# Designing a minibinder against a Bradyrhizobium methyltransferase domain-containing protein

The target is a methyltransferase domain-containing protein from Bradyrhizobium, possibly just one domain of it.

Target sequence: MNFVRRVKRKFFRPRQVIEGYEDPELVETIFLKTINHTPQGGWPLVSAIKTVLDFGGGAGLHYKIARQQSPDIRWAVVETPAMVQRAKELATDKLMFFEDIESAAAWLGSVDLMHSNGAIQYVPDALATIRTLCSVRPTTGILLERRSVLLS

Starting 89-residue binder: MEEVEYDITIIFGPAEEDKENGYKIIPVKVTINGKEYIFKFYFKIEDKKLKYKSEANEKNDEIEELAFEIAFFDSIYEELLEELLEEEE

A model of the two together, with the target as the first chain:
């Protein structure tokens, strides 16, 4: 089995539901880190991007950074029910939280950018999730993952 | 056993159009630990069938399969499904 085949199988195979992201203490920790974050540096966005669907975006950390350069950007975060419940007090006409991808896409109207940083590695079926994300037909997508793979 | 970290980035779109030949073109770039795999997928529907071709900077069947799925589902899947499910009224 070559390296690339192992990477696909290791990173995109179904996994069990990750209960830690519904843990109230973890949710609160993520929330507090987000509201206390002082943005440093910039978001490498093209000025033409007006709508972002942020899969697994927590309490909106990347929106907080992106709005410094694109103040009119509309940002829909897709997260777990526990995170949505905690972060919904941060919602505005530009930032909103949803429990499912289709609701987020409907709120945006059209999705200029599909963004996910570090969340797909924790879903039960990464490929099914990617297919669902693509089904809302984003103009452009950026998916970033960091994975630990055991070599045997 | 040794644990090894991998950074994987997937960038896809925006779709382009080859109006002369009727193809929708989807660029996909998959980067694994700094190594870039760059694809373009060409799709069109003819006679209720998907016609496609691809370009890649380096041959890699497994990464190309992933990139193809992203490009296919992002661009032409729903159109193909509608074409196949079309019925006479």
């Amino acid at each position: 089995m070559n390296f690339v085949r192992r990477v696909k199988r290791k990173f995109f195979r179904p996994r069990q539901v990750i209960e830690g992201y519904e843990d109230p203490e973890l949710v609160e920790t993520i929330f507090l880190k987000t509201i206390n974050h002082t943005p440093q540096g910039g978001w490498p966005l093209v000025s033409a991007i007006k709508t972002v669907l942020d899969f697994g975006g927590g309490a909106g950390l990347h929106y907080k950074i992106a709005r410094q350069q694109s103040p009119d950007i509309r940002w829909a975060v897709v997260e777990t029910p526990a995170m949505v419940q905690r972060a919904k007090e941060l919602a505005t006409d530009k930032l909103m939280f949803f429990e499912d991808i289709e609701s987020a896409a409907a709120w945006l109207g059209s999705v200029d950018l599909m963004h996910s940083n570090g969340a797909i590695q924790y879903v039960p079926d990464a490929l099914a999730t990617i297919r669902t994300l693509c089904s809302v037909r984003p103009t452009t997508g950026i998916l970033l993952e960091r994975r630990s793979v055991l070599l045997s | 056993m040794e644990e090894v970290e991998y950074d994987i980035t997937i960038i896809f779109g925006p779709a382009e159009e080859d109006k002369e030949n009727g193809y929708k073109i989807i660029p996909v770039k998959v980067t694994i630990n700094g190594k870039e795999y760059i694809f373009k997928f060409y799709f069109k529907i003819e006679d209720k069938k998907l016609k496609y071709k691809s370009e890649a900077n380096e041959k890699n069947d497994e990464i190309e399969e992933l990139a193809f799925e992203i490009a296919f589902f992002d661009s032409i899947y729903e159109e193909l499904l509608e074409e196949l499910l079309e019925e006479e009224e």

The binder's first strand pairs with the target's strand from Gly141 to Leu151 through backbone hydrogen bonds. Its first helix rests against target Ile130, Arg131 and Cys134, and salt bridges reach target Lys8, Arg131, Arg137 and Arg146.

All structures and binding effects described here are computed, not measured. Each mutant is built from and compared with the incumbent, the best design so far. Swaps always refer to binder residues.

## 1. How does Ile32Ser/Phe73Val/Glu78Leu fare?

Result: The mutant is predicted to be damaging, and it cannot be placed reliably. In the incumbent, Phe73 lies against target Arg131, Glu78 grazes target Ser135 and Arg137, and Ile32 has no lasting target contact. Valine may be too short to replace the ring.

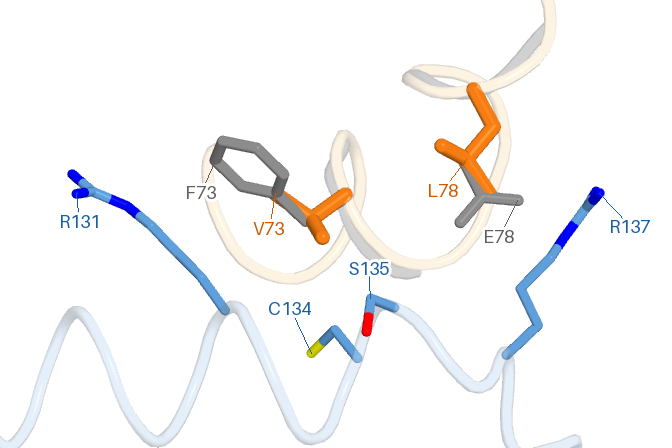
Phe73Val and Glu78Leu near target Arg131, Cys134, Ser135 and Arg137, with old side chains gray, new ones orange and target residues blue. In every panel, a dashed line is a polar contact in that particular model; only those that persist from model to model count as bonds in the text.

## 2. What comes of Glu5Ser/Ile10Gln/Phe73Tyr?

Result: The modelled interface deteriorates sharply, leaving no dependable pose. Glu5 only brushes the target strand and Phe73 meets target Arg131, while Ile10 both hydrogen-bonds to and nestles against target Leu143. Polar glutamine may suit that greasy neighbor poorly.

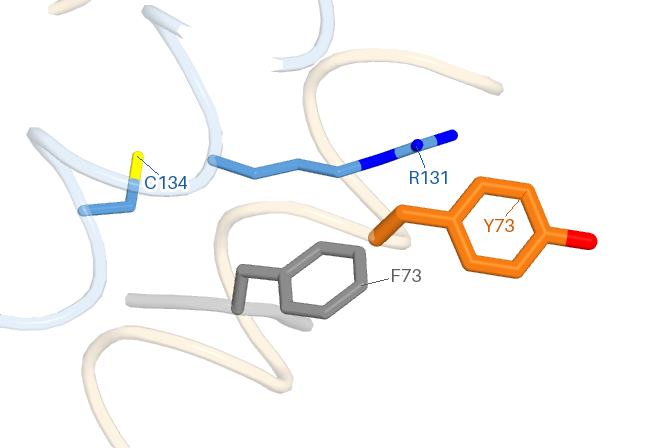
Phe73Tyr beside target Arg131 and Cys134.

## 3. What about Glu5Lys/Pro14Ile?

Result: The pair is predicted to be highly deleterious, with no convincing placement. Glu5 sits near target Arg146 and Arg147, which could repel a lysine. Pro14, lightly touching target Thr139 and Thr140, may help shape its loop.

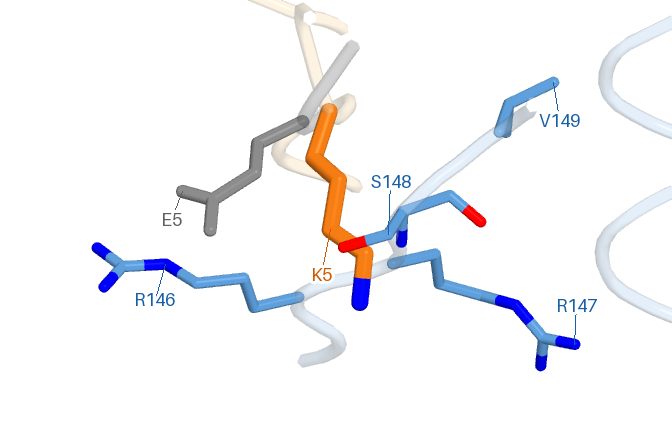
Glu5Lys alongside target Arg146 through Val149.

## 4. What does Pro14Lys/Glu62Leu/Ser75Pro do?

Result: It is expected to reduce affinity greatly, and its position is uncertain. Besides removing the loop proline, it replaces Glu62, which leans on target Val4, and Ser75, whose backbone hydrogen-bonds to target Arg137. A proline at 75 could distort that helix end.

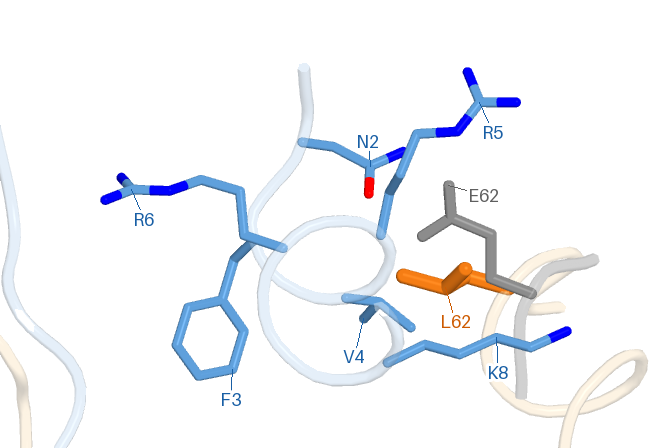
Glu62Leu near target Phe3, Val4 and Lys8.

## 5. How does Ile10Phe/Phe73Tyr compare?

Result: The modelled interface deteriorates. Phe10 retains both interactions with target Leu143 and adds target Phe12, while Tyr73 still meets target Arg131. Despite gains elsewhere, binder Ile70 loses target Ile130, so the bulkier residues may disturb the helix's fit.

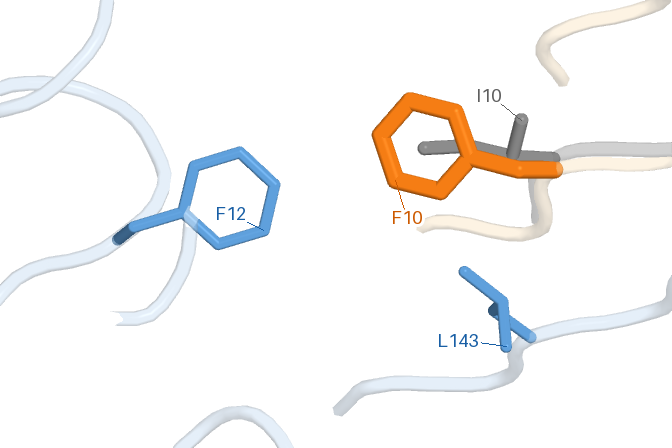
Ile10Phe with target Phe12 and Leu143.

## 6. What happens with Ile63Leu/Asp74Ile?

Result: These swaps are predicted to be severely damaging, and no trustworthy pose emerges. Ile63 has no regular target partner but could support the binder's fold. Asp74 rests on target Cys134, where branched, nonpolar isoleucine may fit badly.

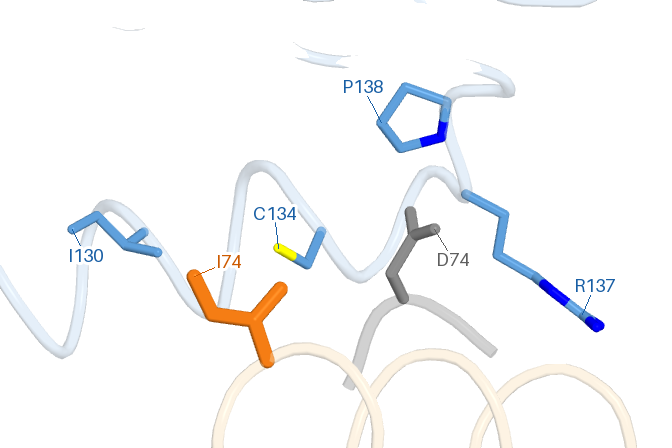
Asp74Ile near target Ile130, Cys134, Arg137 and Pro138.

## 7. What is the effect of Met1Glu/Tyr6Leu?

Result: The mutant is predicted to be advantageous and becomes the incumbent. Leu6 preserves the backbone bond to target Arg147 and the contact with target Val149, trading target Phe11 for Val7. The ring thus seems dispensable. Position 1 remains peripheral, and binder Glu5 gains a hydrogen bond to target Ser148.

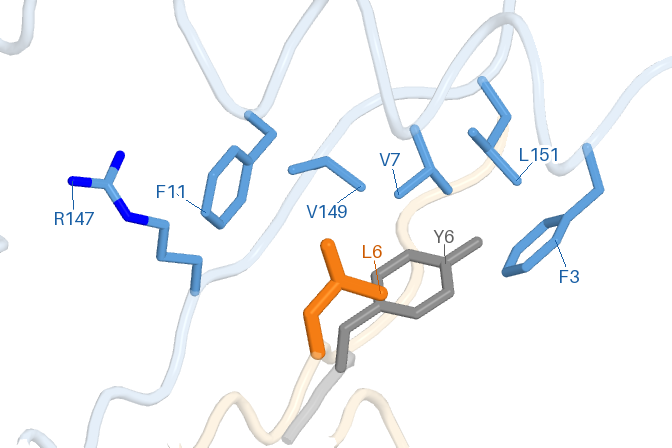
Tyr6Leu among target Val7, Phe11, Arg147 and Val149.

## 8. How does Ala15Asn/Ser75Trp fare?

Result: The modelled interface deteriorates badly. Asn15 drops alanine's faint contact with target Thr139, and Trp75 loses the backbone bond to target Arg137. Binder Tyr77 reaches target Arg131 and Ser135, but binder Ile10 and Leu66 lose packing, suggesting that the disturbance spreads.

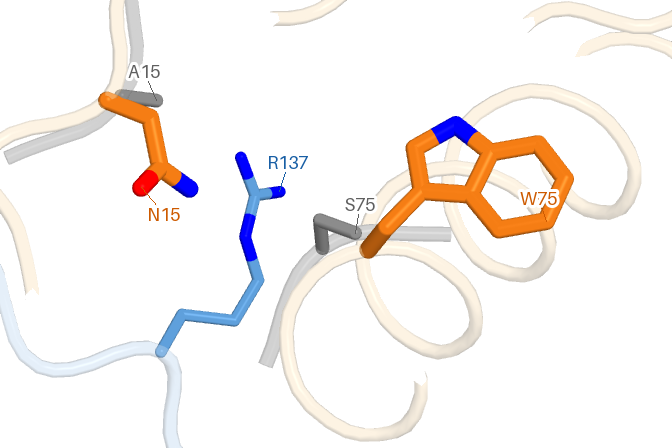
Ala15Asn and Ser75Trp, shown with target Arg137.

## 9. What comes of Asp7Trp/Ile11Asn?

Result: A large loss of affinity is expected, and the binder finds no reliable position. Tryptophan cannot reproduce Asp7's salt bridge to target Arg146, and asparagine is a poor substitute for Ile11's hydrophobic contact with target Ile142. Either could be responsible.

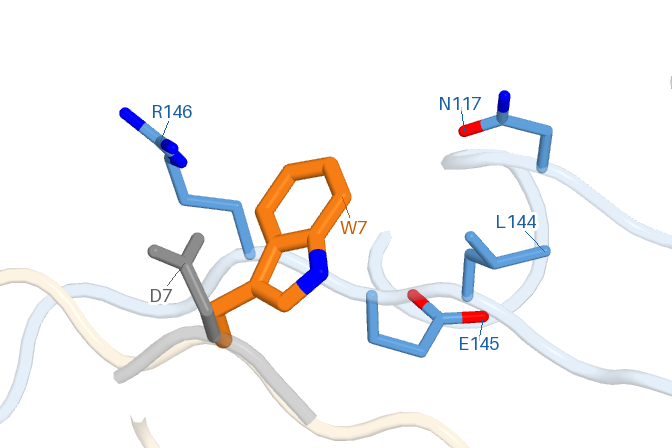
Asp7Trp near target Leu144, Glu145 and Arg146.

## 10. What about Glu2Lys/Ile70Leu?

Result: This combination is predicted to be deleterious. Lys2 keeps the backbone bond to target Leu151, Leu70 sits more firmly on target Ile130, and binder Phe72 gains target Phe3. These contacts do not explain the decline, though added positive charge may disagree with this arginine-rich target.

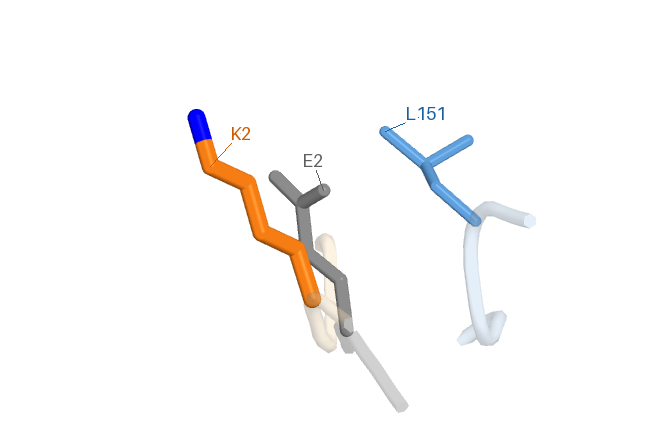
Glu2Lys beside target Leu151.

## 11. What does Leu6Ile/Asp74Glu do?

Result: The modelled interface improves, and both swaps carry forward. Ile6 holds target Arg147 and Val149 while releasing Val7, and its branched shape generally suits strands. Glu74 only skims target Cys134, which binder Phe12 and Phe73 now engage, Phe73 also reaching target Ile130. That aromatic packing may account for the gain.

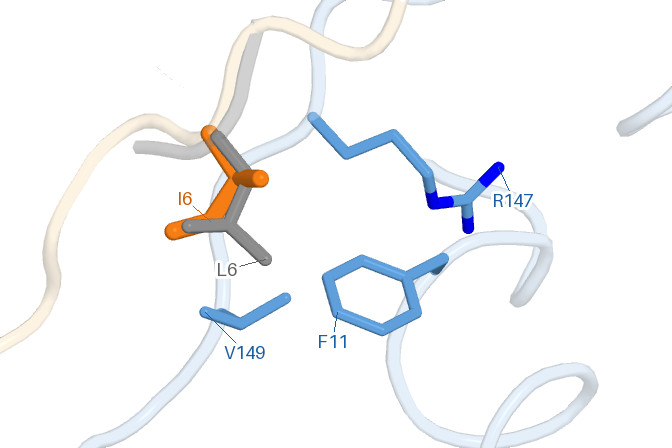
Leu6Ile with target Phe11, Arg147 and Val149.

## 12. How does Glu2Asn/Ile11Val compare?

Result: It is expected to reduce affinity. Asn2 still bonds to target Leu151 and Val11 still meets target Ile142. The visible losses lie elsewhere: binder Phe12 leaves target Cys134, Phe73 leaves target Ile130, and Glu78 loses a salt bridge to target Arg131.

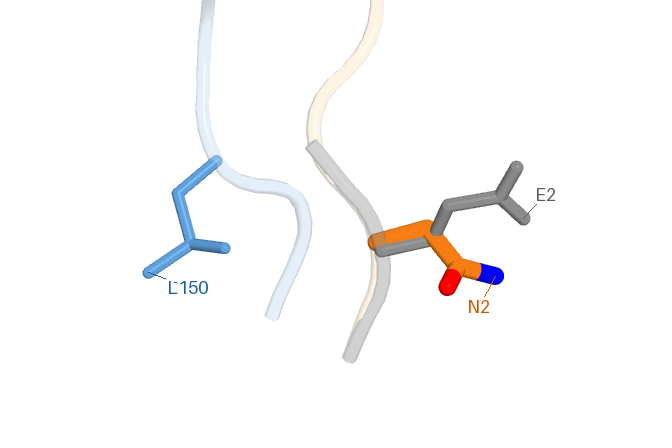
Glu2Asn near target Leu150.

## 13. What happens with Glu65Asp/Leu66Phe/Ile70Leu?

Result: These helix swaps are predicted to be damaging. Positions 65 and 66 lack stable target contacts before and after, while position 70 moves from grazing target Ile130 to grazing Cys134 and Leu143. The binder shifts and loses the same contacts as in mutant 12, which suggests that they matter.

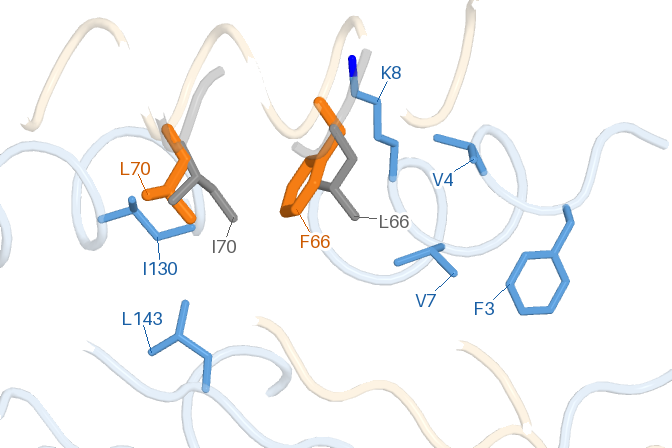
Leu66Phe and Ile70Leu near target Val4, Val7, Ile130 and Leu143.

## 14. What is the effect of Glu36Val/Phe73Met/Ile76Tyr?

Result: The mutant is predicted to be beneficial and takes over as incumbent. Flexible Met73 covers target Ile130, Arg131 and Cys134, as phenylalanine did. Tyr76 keeps target Arg137 and adds Ser135, plausibly through its broader surface. Position 36 still lacks a steady contact. The pose shifts, drawing binder Phe12 off target Pro138 and bringing binder Lys24 near the like-charged target Arg137.

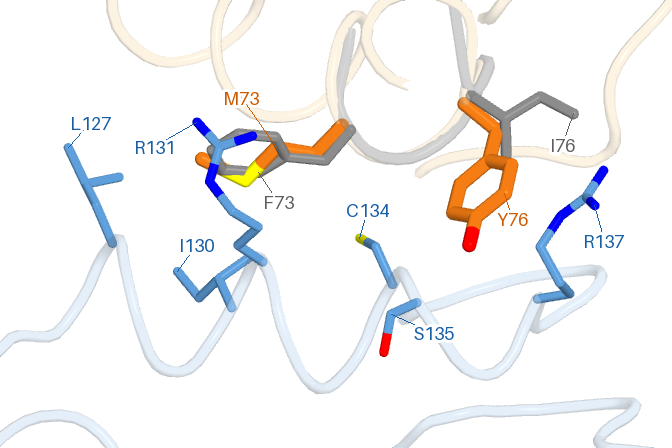
Phe73Met and Ile76Tyr against target Ile130, Arg131, Cys134, Ser135 and Arg137.

## 15. How does Phe12Ile/Gly13Ala fare?

Result: The pair is predicted to be strongly deleterious, yielding no credible pose. Phe12 contacts target Met114, Cys134 and Gly141, a span isoleucine may not fill. Gly13, close to target Thr139 and Thr140, may permit a backbone turn that alanine resists.

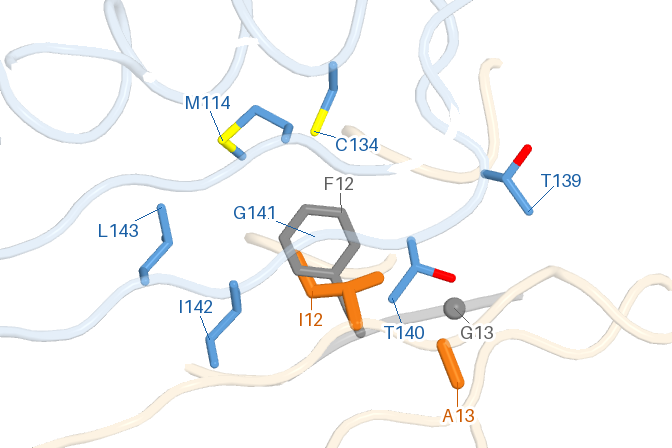
Phe12Ile and Gly13Ala near target Met114, Cys134, Thr139 and Gly141.

## 16. What comes of Ile6Glu/Phe12Asn/Glu74Arg?

Result: The modelled interface deteriorates drastically. The strand slips by one residue, so Glu6 bonds to target Arg146 instead of Arg147, and Asn12 to target Ile142 instead of Gly141. Arg74 bonds to the backbone of target Pro138, but binder residues 2 to 4 lose their pairing and packing. Hydrophobic side chains, particularly Phe12, may hold the strands in register.

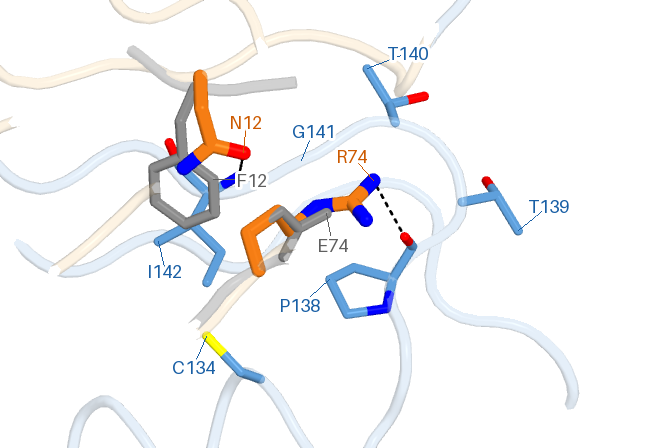
Phe12Asn and Glu74Arg near target Cys134, Pro138, Gly141 and Ile142.

## 17. What about Glu2Gln/Ile6Asn?

Result: The swaps are predicted to be neutral, and the incumbent stays. Gln2 maintains the backbone bond to target Leu151, while Asn6 still bonds to target Arg147 and touches target Val149. Position 6 apparently need not be hydrophobic.

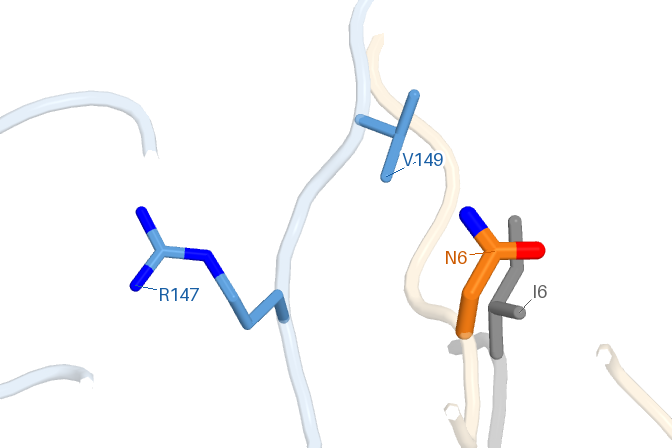
Ile6Asn with target Arg147 and Val149.

## 18. What does Gly13Lys/Tyr76Glu/Glu78Phe do?

Result: Affinity is expected to fall steeply, and no pose is well supported. The mutant removes the flexible Gly13, Tyr76's ring against target Ser135 and Arg137, and the charge behind Glu78's salt bridge to target Arg131. Their effects cannot be separated.

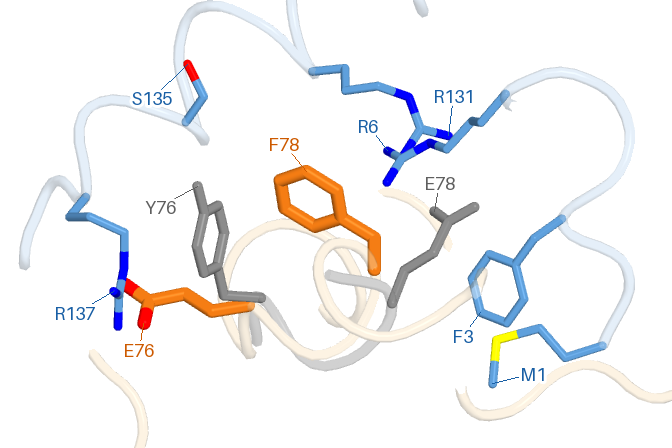
Tyr76Glu and Glu78Phe near target Arg131, Ser135 and Arg137.

## Which design comes out best?

Mutant 14 does, with a confidently modelled interface and predicted binding far better than the start's. It carries Met1Glu/Tyr6Ile/Glu36Val/Phe73Met/Asp74Glu/Ile76Tyr.

Final sequence: EEEVEIDITIIFGPAEEDKENGYKIIPVKVTINGKVYIFKFYFKIEDKKLKYKSEANEKNDEIEELAFEIAFMESYYEELLEELLEEEE

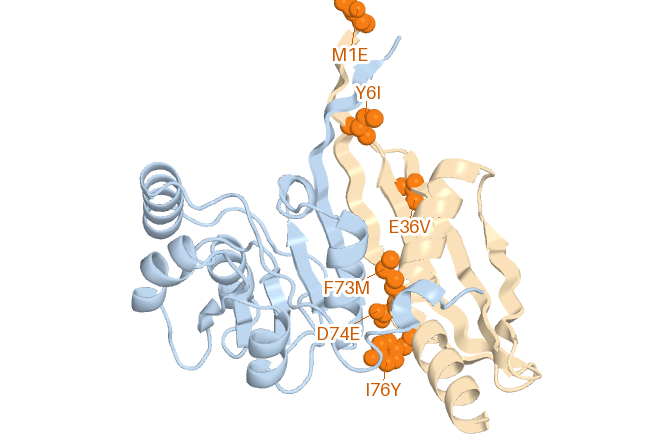
The final complex, with the target pale blue, the binder pale orange and side chains that differ from the start as orange spheres.

## What does this target want from a binder?

The predictions favor a strand whose even positions, 2 through 12, pair in register with target Leu151 through Gly141. Along it, they favor acidic residues at 5 and 7 facing target Arg146, isoleucines at 10 and 11, and phenylalanine at 12 against target Met114 and Cys134. Position 6 accepts isoleucine, leucine or asparagine.

Against the target's helix, they favor a long nonpolar side chain such as methionine at 73, an acidic residue at 74, tyrosine at 76 beside target Ser135 and Arg137, and glutamate at 78 for target Arg131.

They disfavor replacing Phe12, Gly13, Pro14, Ile70 or Ser75, making positions 10 or 11 polar, and adding positive charge near the target's arginines. Because every mutant combines swaps, each single-position preference remains an inference.